The target is an acyl-CoA N-acyltransferase superfamily protein from Catovirus, possibly a single domain of it.

Target sequence: MNKVKNNINNNDLTIIPIDSKYFVNKPNINLFIDIVYQNFIGLSKYDKLKHTYDDIFELIKSSKFKGFFIKDKKKIIGYLLGEVTMLSGGRNVFFISYVYISKHYRKHGLASKLLDLVIGTAKKLKLDTVMLICDTEDDEVYNFYLKRGFMLDLIMRRYDRHDVLSLPNGFI

Starting minibinder sequence: ERVLRFNIEGYRVVVRVRKIPGSDIFHFVFTIRDRDGREVEVEVFRYFPGGRLSLVLATLISLDEAQEIIRRL

Computed backbone of the complex, before any changes:
């Protein structure tokens, strides 16, 4: 069980919305992509769709890319990366691809704060829902989303051992 | 070219996704086979400004379209 350190002040953290324009003049984009890649393979427990360096690059360079950084002063200690798109049936969704909180900062509600900001973005853009794909064997992550109102998507359901999770009508 | 494979409601689904050269258009070819060995093939074209399509979004779009195709069978 991770302990909450009494000397960590979450009020000193800054959350910054980002999109593809954030990286236009950033010479360190490849370093960031490598960090996301290393965090992803470090958290992945099973064979599933293997994300590569190029897959992360294609996301953050997409005109549809939206995300958030969490900073402690100048250091990025967490992020949520996703994209806004229209599905074939006409639904406009915020799709969450990557969520990461640095180990030292976990268990402080930061992932929930990121999700609240995603929901706020979806409301501002008048999207139909927020959506993600979750491995049904990743109990901690799956339960995190269930507790926050996500459920099996009524149209896109389970495939293999993954569920498509979305917020039901009325959340956006 | 990406090849995605799914098992959806007893159907075997193979989706081939490629960018059409010189364009922002992606070509999705769905091959959907039921338990009796009957097979349908459906082609879908999708426009993505900037000519980029992430793996996760390609997966989501393929699942969405495949399930719609299956519902029409």
């Amino acid at each position: 069980m991770n302990k909450v350190k009494n000397n960590i002040n979450n009020n000193d953290l800054t959350i910054i919305p980002i999109d593809s324009k954030y990286f236009v003049n950033k010479p360190n984009i490849n370093l960031f992509i490598d960090i996301v890649y290393q965090n992803f393979i470090g958290l992945s427990k099973y064979d599933k769709l293997k994300h590569t360096y190029d897959d992360i690059f294609e996301l953050i360079k997409s005109s549809k890319f939206k995300g958030f950084f969490i900073k402690d002063k100048k250091k990025i200690i967490g992020y949520l990366l996703g994209e806004v798109t229209m599905l074939s049936g006409g639904r406009n969704v915020f799709f969450i691809s990557y969520v990461y909180i640095s180990k030292h900062y976990r268990k402080h509600g930061l992932a929930s704060k990121l999700l609240d900001l995603v929901i706020g973005t979806a409301k501002k853009l008048k999207l139909d829902t927020v959506m993600l794909i979750c491995d049904t064997e990743d109990d901690e992550v799956y339960n995190f989303y269930l507790k926050r109102g996500f459920m099996l998507d009524l149209i896109m359901r389970r495939y293999d051992r993954h569920d498509v999770l979305s917020l039901p009508n009325g959340f956006i | 070219e990406r090849v995605l494979r799914f098992n959806i409601e007893g159907y075997r689904v193979v989706v081939r996704v490629r960018k059409i050269p010189g364009s922002d258009i992606f070509h999705f070819v769905f091959t959907i086979r039921d338990r009796d060995g009957r097979e349908v093939e459906v082609e879908v074209f999708r426009y993505f400004p900037g000519g980029r399509l992430s793996l996760v979004l390609a997966t989501l779009i393929s699942l969405d379209e495949a399930q719609e195709i299956i519902r029409r069978l």

All structures and binding outcomes here are computed predictions, and none has been checked by experiment.

The first step is Glu68Lys, at a position in the binder's helix that has no steady contact with the target. Predicted binding is reduced, and the starting design remains the baseline. The variant cannot be placed reliably on the target, a result the contacts do not explain.

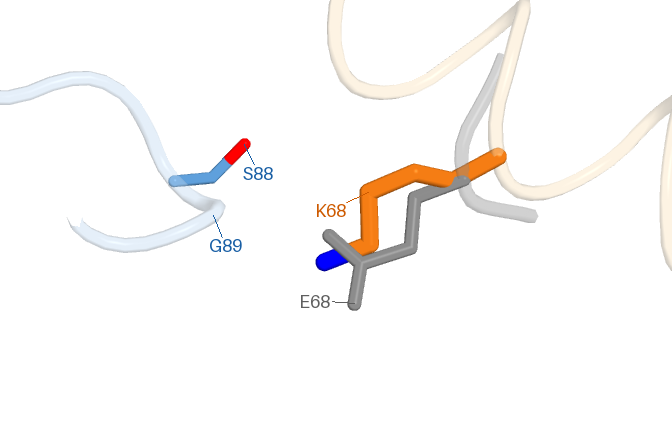
Glu68Lys near target Ser88 and Gly89, with the old side chain in gray, the new one in orange and target residues in blue. Each close-up shows one of several predicted models, with close polar atoms joined by dashes; a bond that most other predictions lack is treated as absent in the text.

Gln67Phe changes a helix residue that rests against target Met156. The mutation is predicted to stabilize the complex and enters the baseline. Phe67 keeps that contact and adds target Arg157, probably because the ring offers a broader nonpolar surface than glutamine.

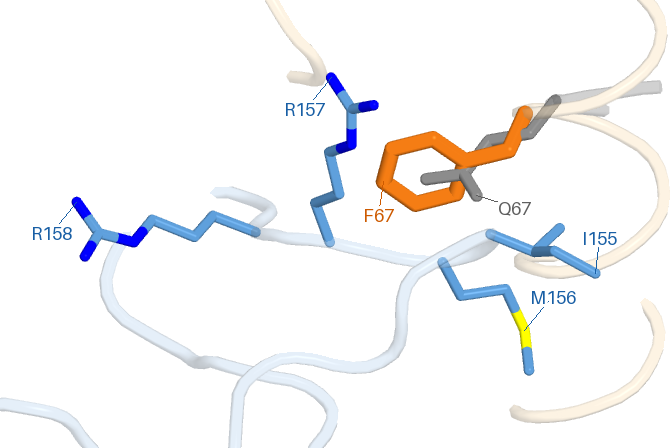
Gln67Phe beside target Ile155, Met156, Arg157 and Arg158.

Leu55Arg/Leu63Val alters two helix leucines: Leu55 lies against target Leu49, His51 and Asp55, and Leu63 against target Tyr159. The pair is computed to be strongly unfavorable. No dependable pose emerges; arginine may fit poorly despite the nearby aspartate, or valine may be too short to reach the tyrosine.

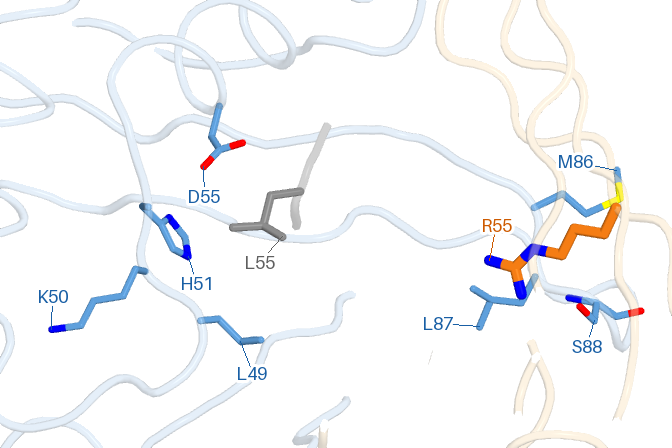
Leu55Arg laid onto the baseline pose, near target Leu49, His51 and Asp55.

In the helix pair Val56Ser/Thr59Arg, the original valine touches target Phe95 and the threonine touches target Leu49. Predicted binding is greatly improved, and both mutations are carried forward. Ser56 hydrogen-bonds to target Ser97. Arg59 forms a salt bridge with target Asp47, hydrogen-bonds to target Tyr159 and lies along target Leu49 and Ile133. Arginine's long stem and charged tip seem well suited to this mixed surface, though either mutation could supply the gain. Binder Glu65 loses its hydrogen bond to target Ser88, and binder Phe67 its contact with target Arg157.

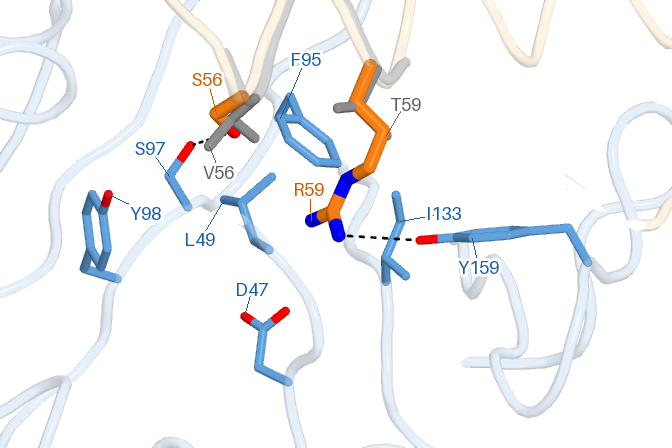
Val56Ser/Thr59Arg among target Asp47, Leu49, Phe95, Ser97, Ile133 and Tyr159.

Next comes Asn7His/Ser56Pro. Asn7, in the binder's first strand, makes backbone hydrogen bonds with target Asp160, while Ser56 bonds to target Ser97. This step is predicted to weaken binding severely. The variant has no reliable placement. Proline is a plausible cause, since it removes the hydroxyl and can distort a helix, but its effect is not isolated.

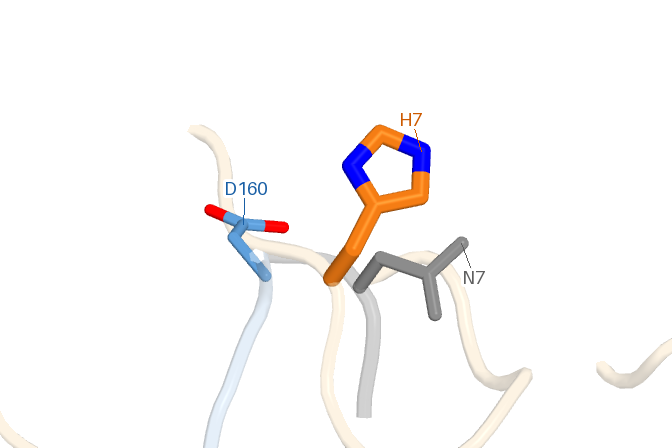
Asn7His overlaid on the baseline pose beside target Asp160.

Arg46Asp/Leu55Ile replaces an arginine in the fourth strand that grazes target Met86, along with the leucine against target Leu49 and Asp55. The variant is far inferior by the score. Its position on the target is uncertain, perhaps because of the charge reversal or because isoleucine branches closer to the backbone than leucine.

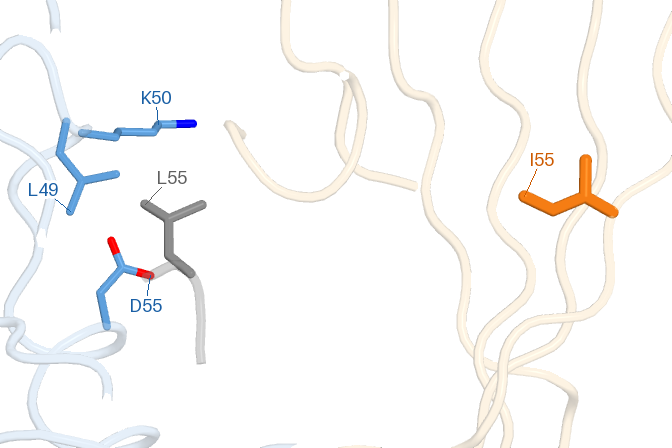
Leu55Ile on the baseline pose, with target Leu49, Lys50 and Asp55.

Arg46Thr/Ile61Leu changes the same arginine and a helix isoleucine that only brushes target Thr85, Met86 and Leu87. Together they are predicted to destabilize the complex greatly. No convincing pose is found, and such light contacts do little to explain why.

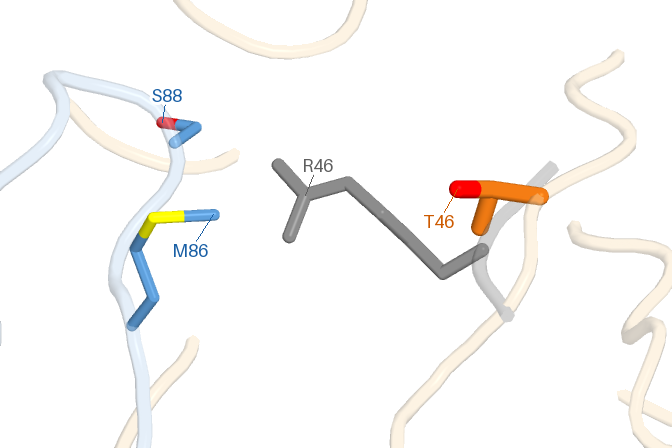
Arg46Thr superimposed on the baseline pose near target Met86 and Ser88.

Arg52Leu acts on a binder loop residue that forms a salt bridge with target Glu58 and leans on target Lys61. Predicted binding is sharply reduced. The variant cannot be positioned with confidence, which suggests that the charge pair, impossible for leucine, helps anchor the loop.

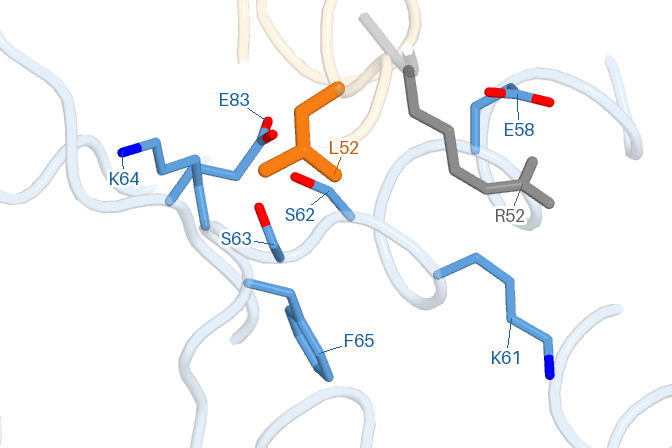
Arg52Leu laid onto the baseline pose, near target Glu58, Lys61 and Glu83.

Phe6Arg/Asp64Gly involves both strand and helix. Phe6 sits against target Tyr159, while Asp64 touches target Leu87 and Met156 and hydrogen-bonds to the side chain and backbone of target Ser88. The step is computed to be highly unfavorable. It yields no trustworthy pose, plausibly because it removes aromatic packing and polar bonds at once while putting a flexible glycine in the helix.

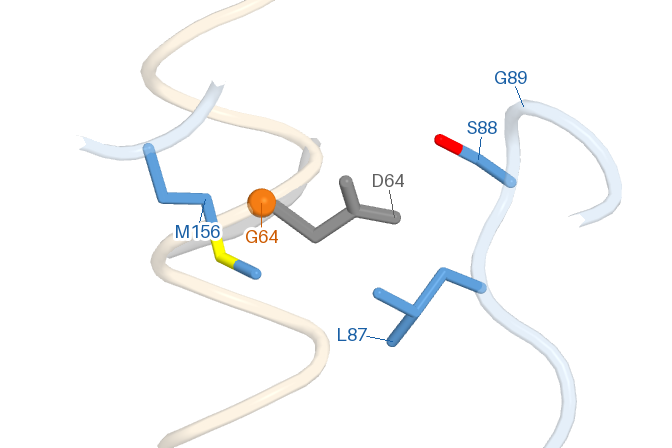
Asp64Gly on the baseline pose, beside target Leu87, Ser88, Gly89 and Met156.

Arg59Thr/Phe67His changes the arginine that engages target Asp47, Leu49, Ile133 and Tyr159, and the ring on target Met156. The pair is predicted to weaken binding. Thr59 only skims target Ile133 and Tyr159. His67 stays against target Met156 and hydrogen-bonds to its backbone, and binder Leu60 gains contact with target Met131. These additions probably fail to make up for the arginine's lost interactions, although histidine may carry a cost too.

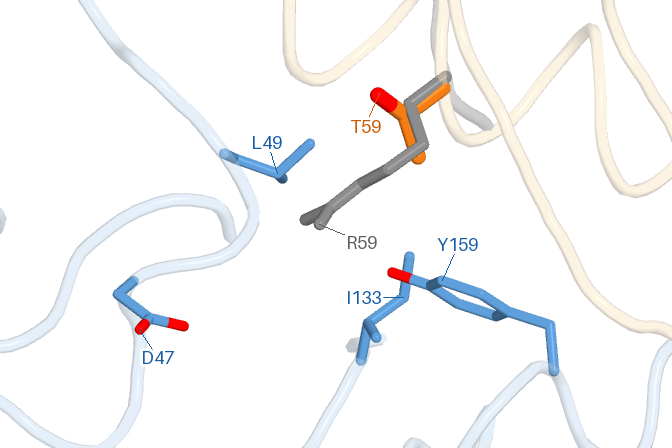
Arg59Thr with target Asp47, Leu49, Ile133 and Tyr159.

Leu55Phe is a single mutation at the helix position facing target Leu49 and Asp55. By the score, it is far inferior to the baseline. No clear binding arrangement emerges. Arginine and isoleucine here also belonged to poorly scoring variants, so the site may need leucine's particular shape as well as its hydrophobicity.

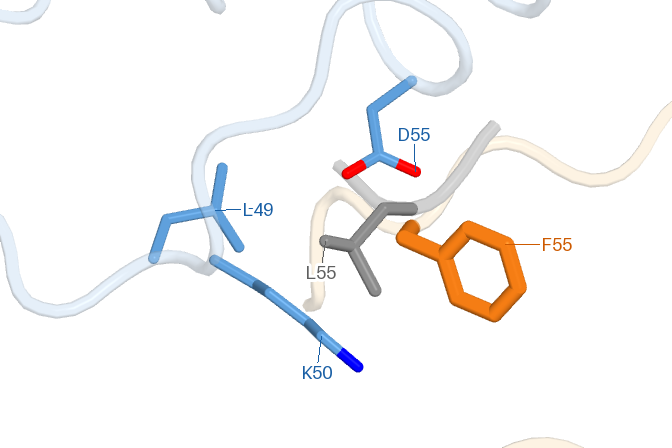
Leu55Phe overlaid on the baseline pose near target Leu49, Lys50 and Asp55.

Phe6Tyr/Ser56Leu modifies the ring on target Tyr159 and the serine bonded to target Ser97. This combination is predicted to destabilize the complex markedly. Leu56 contacts target Phe95 and Ser97 without the hydrogen bond, and Tyr6 has no steady partner. The binder shifts, separating its Arg52 from target Glu58 and its Leu55 from target Leu49. Extra bulk at position 56 may push the helix out of place, though the tyrosine could contribute.

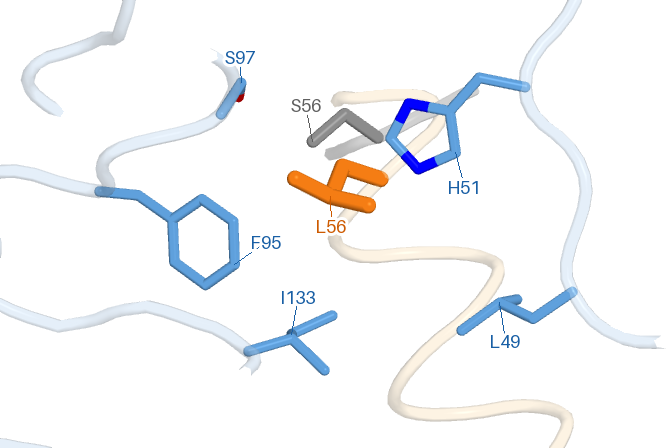
Ser56Leu among target Leu49, His51, Phe95, Ser97 and Ile133.

Ser54Tyr replaces a loop serine that touches target Leu59 and hydrogen-bonds to target Glu83. Predicted binding is greatly reduced. The variant lacks a reliable pose; tyrosine retains a hydroxyl, but its ring is probably too large to present it in the same spot.

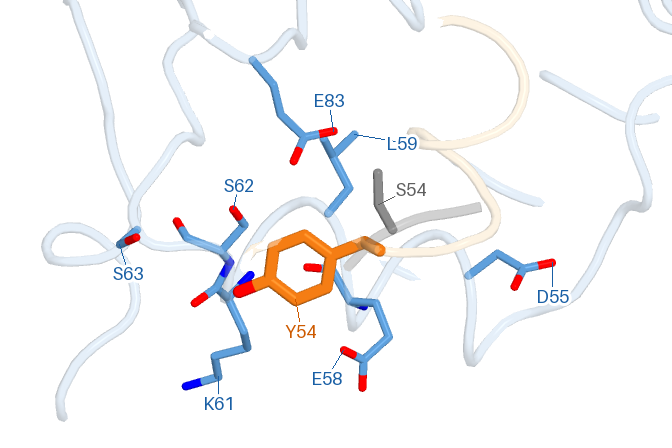
Ser54Tyr laid onto the baseline pose, near target Glu58, Leu59 and Glu83.

Leu57Ile/Glu65Arg changes a helix leucine lying on target Glu83 and Thr85, and a glutamate in slight contact with target Ser88. The pair is computed to be favorable and joins the baseline. Ile57 keeps the leucine's contacts and adds target Phe95, while Arg65 remains marginal. In the fourth strand, binder Phe45 now meets target Ser88, and binder Tyr47 hydrogen-bonds to target Thr85 and the backbone of target Met86. Closer seating of helix and strand may explain the gain, which cannot be assigned to either mutation alone.

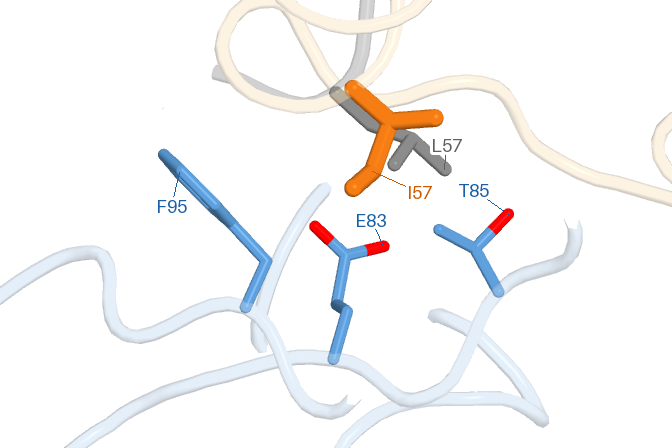
Leu57Ile beside target Glu83, Thr85 and Phe95.

In Arg2Lys/Asp64Thr, the original first-strand arginine forms a salt bridge with target Asp55. The aspartate touches target Leu87 and Met156 and hydrogen-bonds to target Ser88 and Gly89. The step is predicted to weaken binding greatly. Lys2 has no lasting contact, and Thr64 merely rests on target Ser88. Binder Tyr47 loses its bond to target Met86, Ile57 its contact with target Phe95, and Arg59 its bond to target Tyr159. Keeping a charge or a polar group is apparently not enough when its geometry changes.

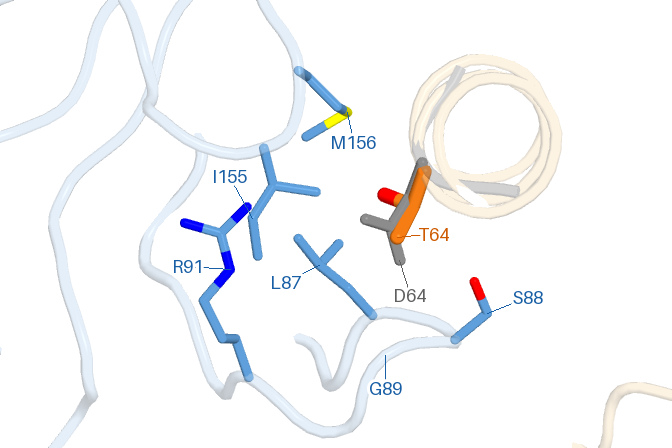
Asp64Thr near target Leu87, Ser88, Gly89 and Met156.

The best design carries Val56Ser/Leu57Ile/Thr59Arg/Glu65Arg/Gln67Phe. It is far superior to the starting design by the score, and its interface is predicted with confidence.

Final sequence: ERVLRFNIEGYRVVVRVRKIPGSDIFHFVFTIRDRDGREVEVEVFRYFPGGRLSLSIARLISLDRAFEIIRRL

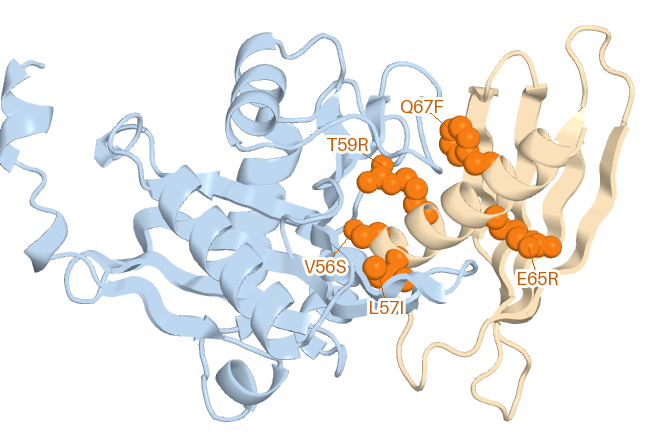
The whole final complex, with the target in pale blue, the binder in pale orange and side chains that differ from the start as orange spheres.

The predictions favor a binder helix that combines fitted nonpolar side chains with well-placed polar ones. Leu55 sits against target Leu49 and His51, Ile57 and Leu60 against target Phe95, and Leu63 and Phe67 against target Met156. Among them, the preferred design has a small Ser56 bonded to target Ser97, a long Arg59 reaching target Asp47, and Asp64 accepting hydrogen bonds from the target's Ser88 loop.

Outside the helix, the predictions favor a positive Arg52 opposite target Glu58 and a compact Ser54 beside target Glu83. The binder's strands add Arg2, Phe6, Asn7 and Tyr47, which meet target Asp55, Tyr159, Asp160 and Thr85, respectively.

The clearest things to avoid in the binder are aromatic bulk at 54 or 55, a nonpolar replacement for Arg52 and, less severely, lysine at 68. Paired mutations also argue, with less certainty, against proline or leucine at 56 and against replacing Phe6, Arg46, Arg59 or Asp64.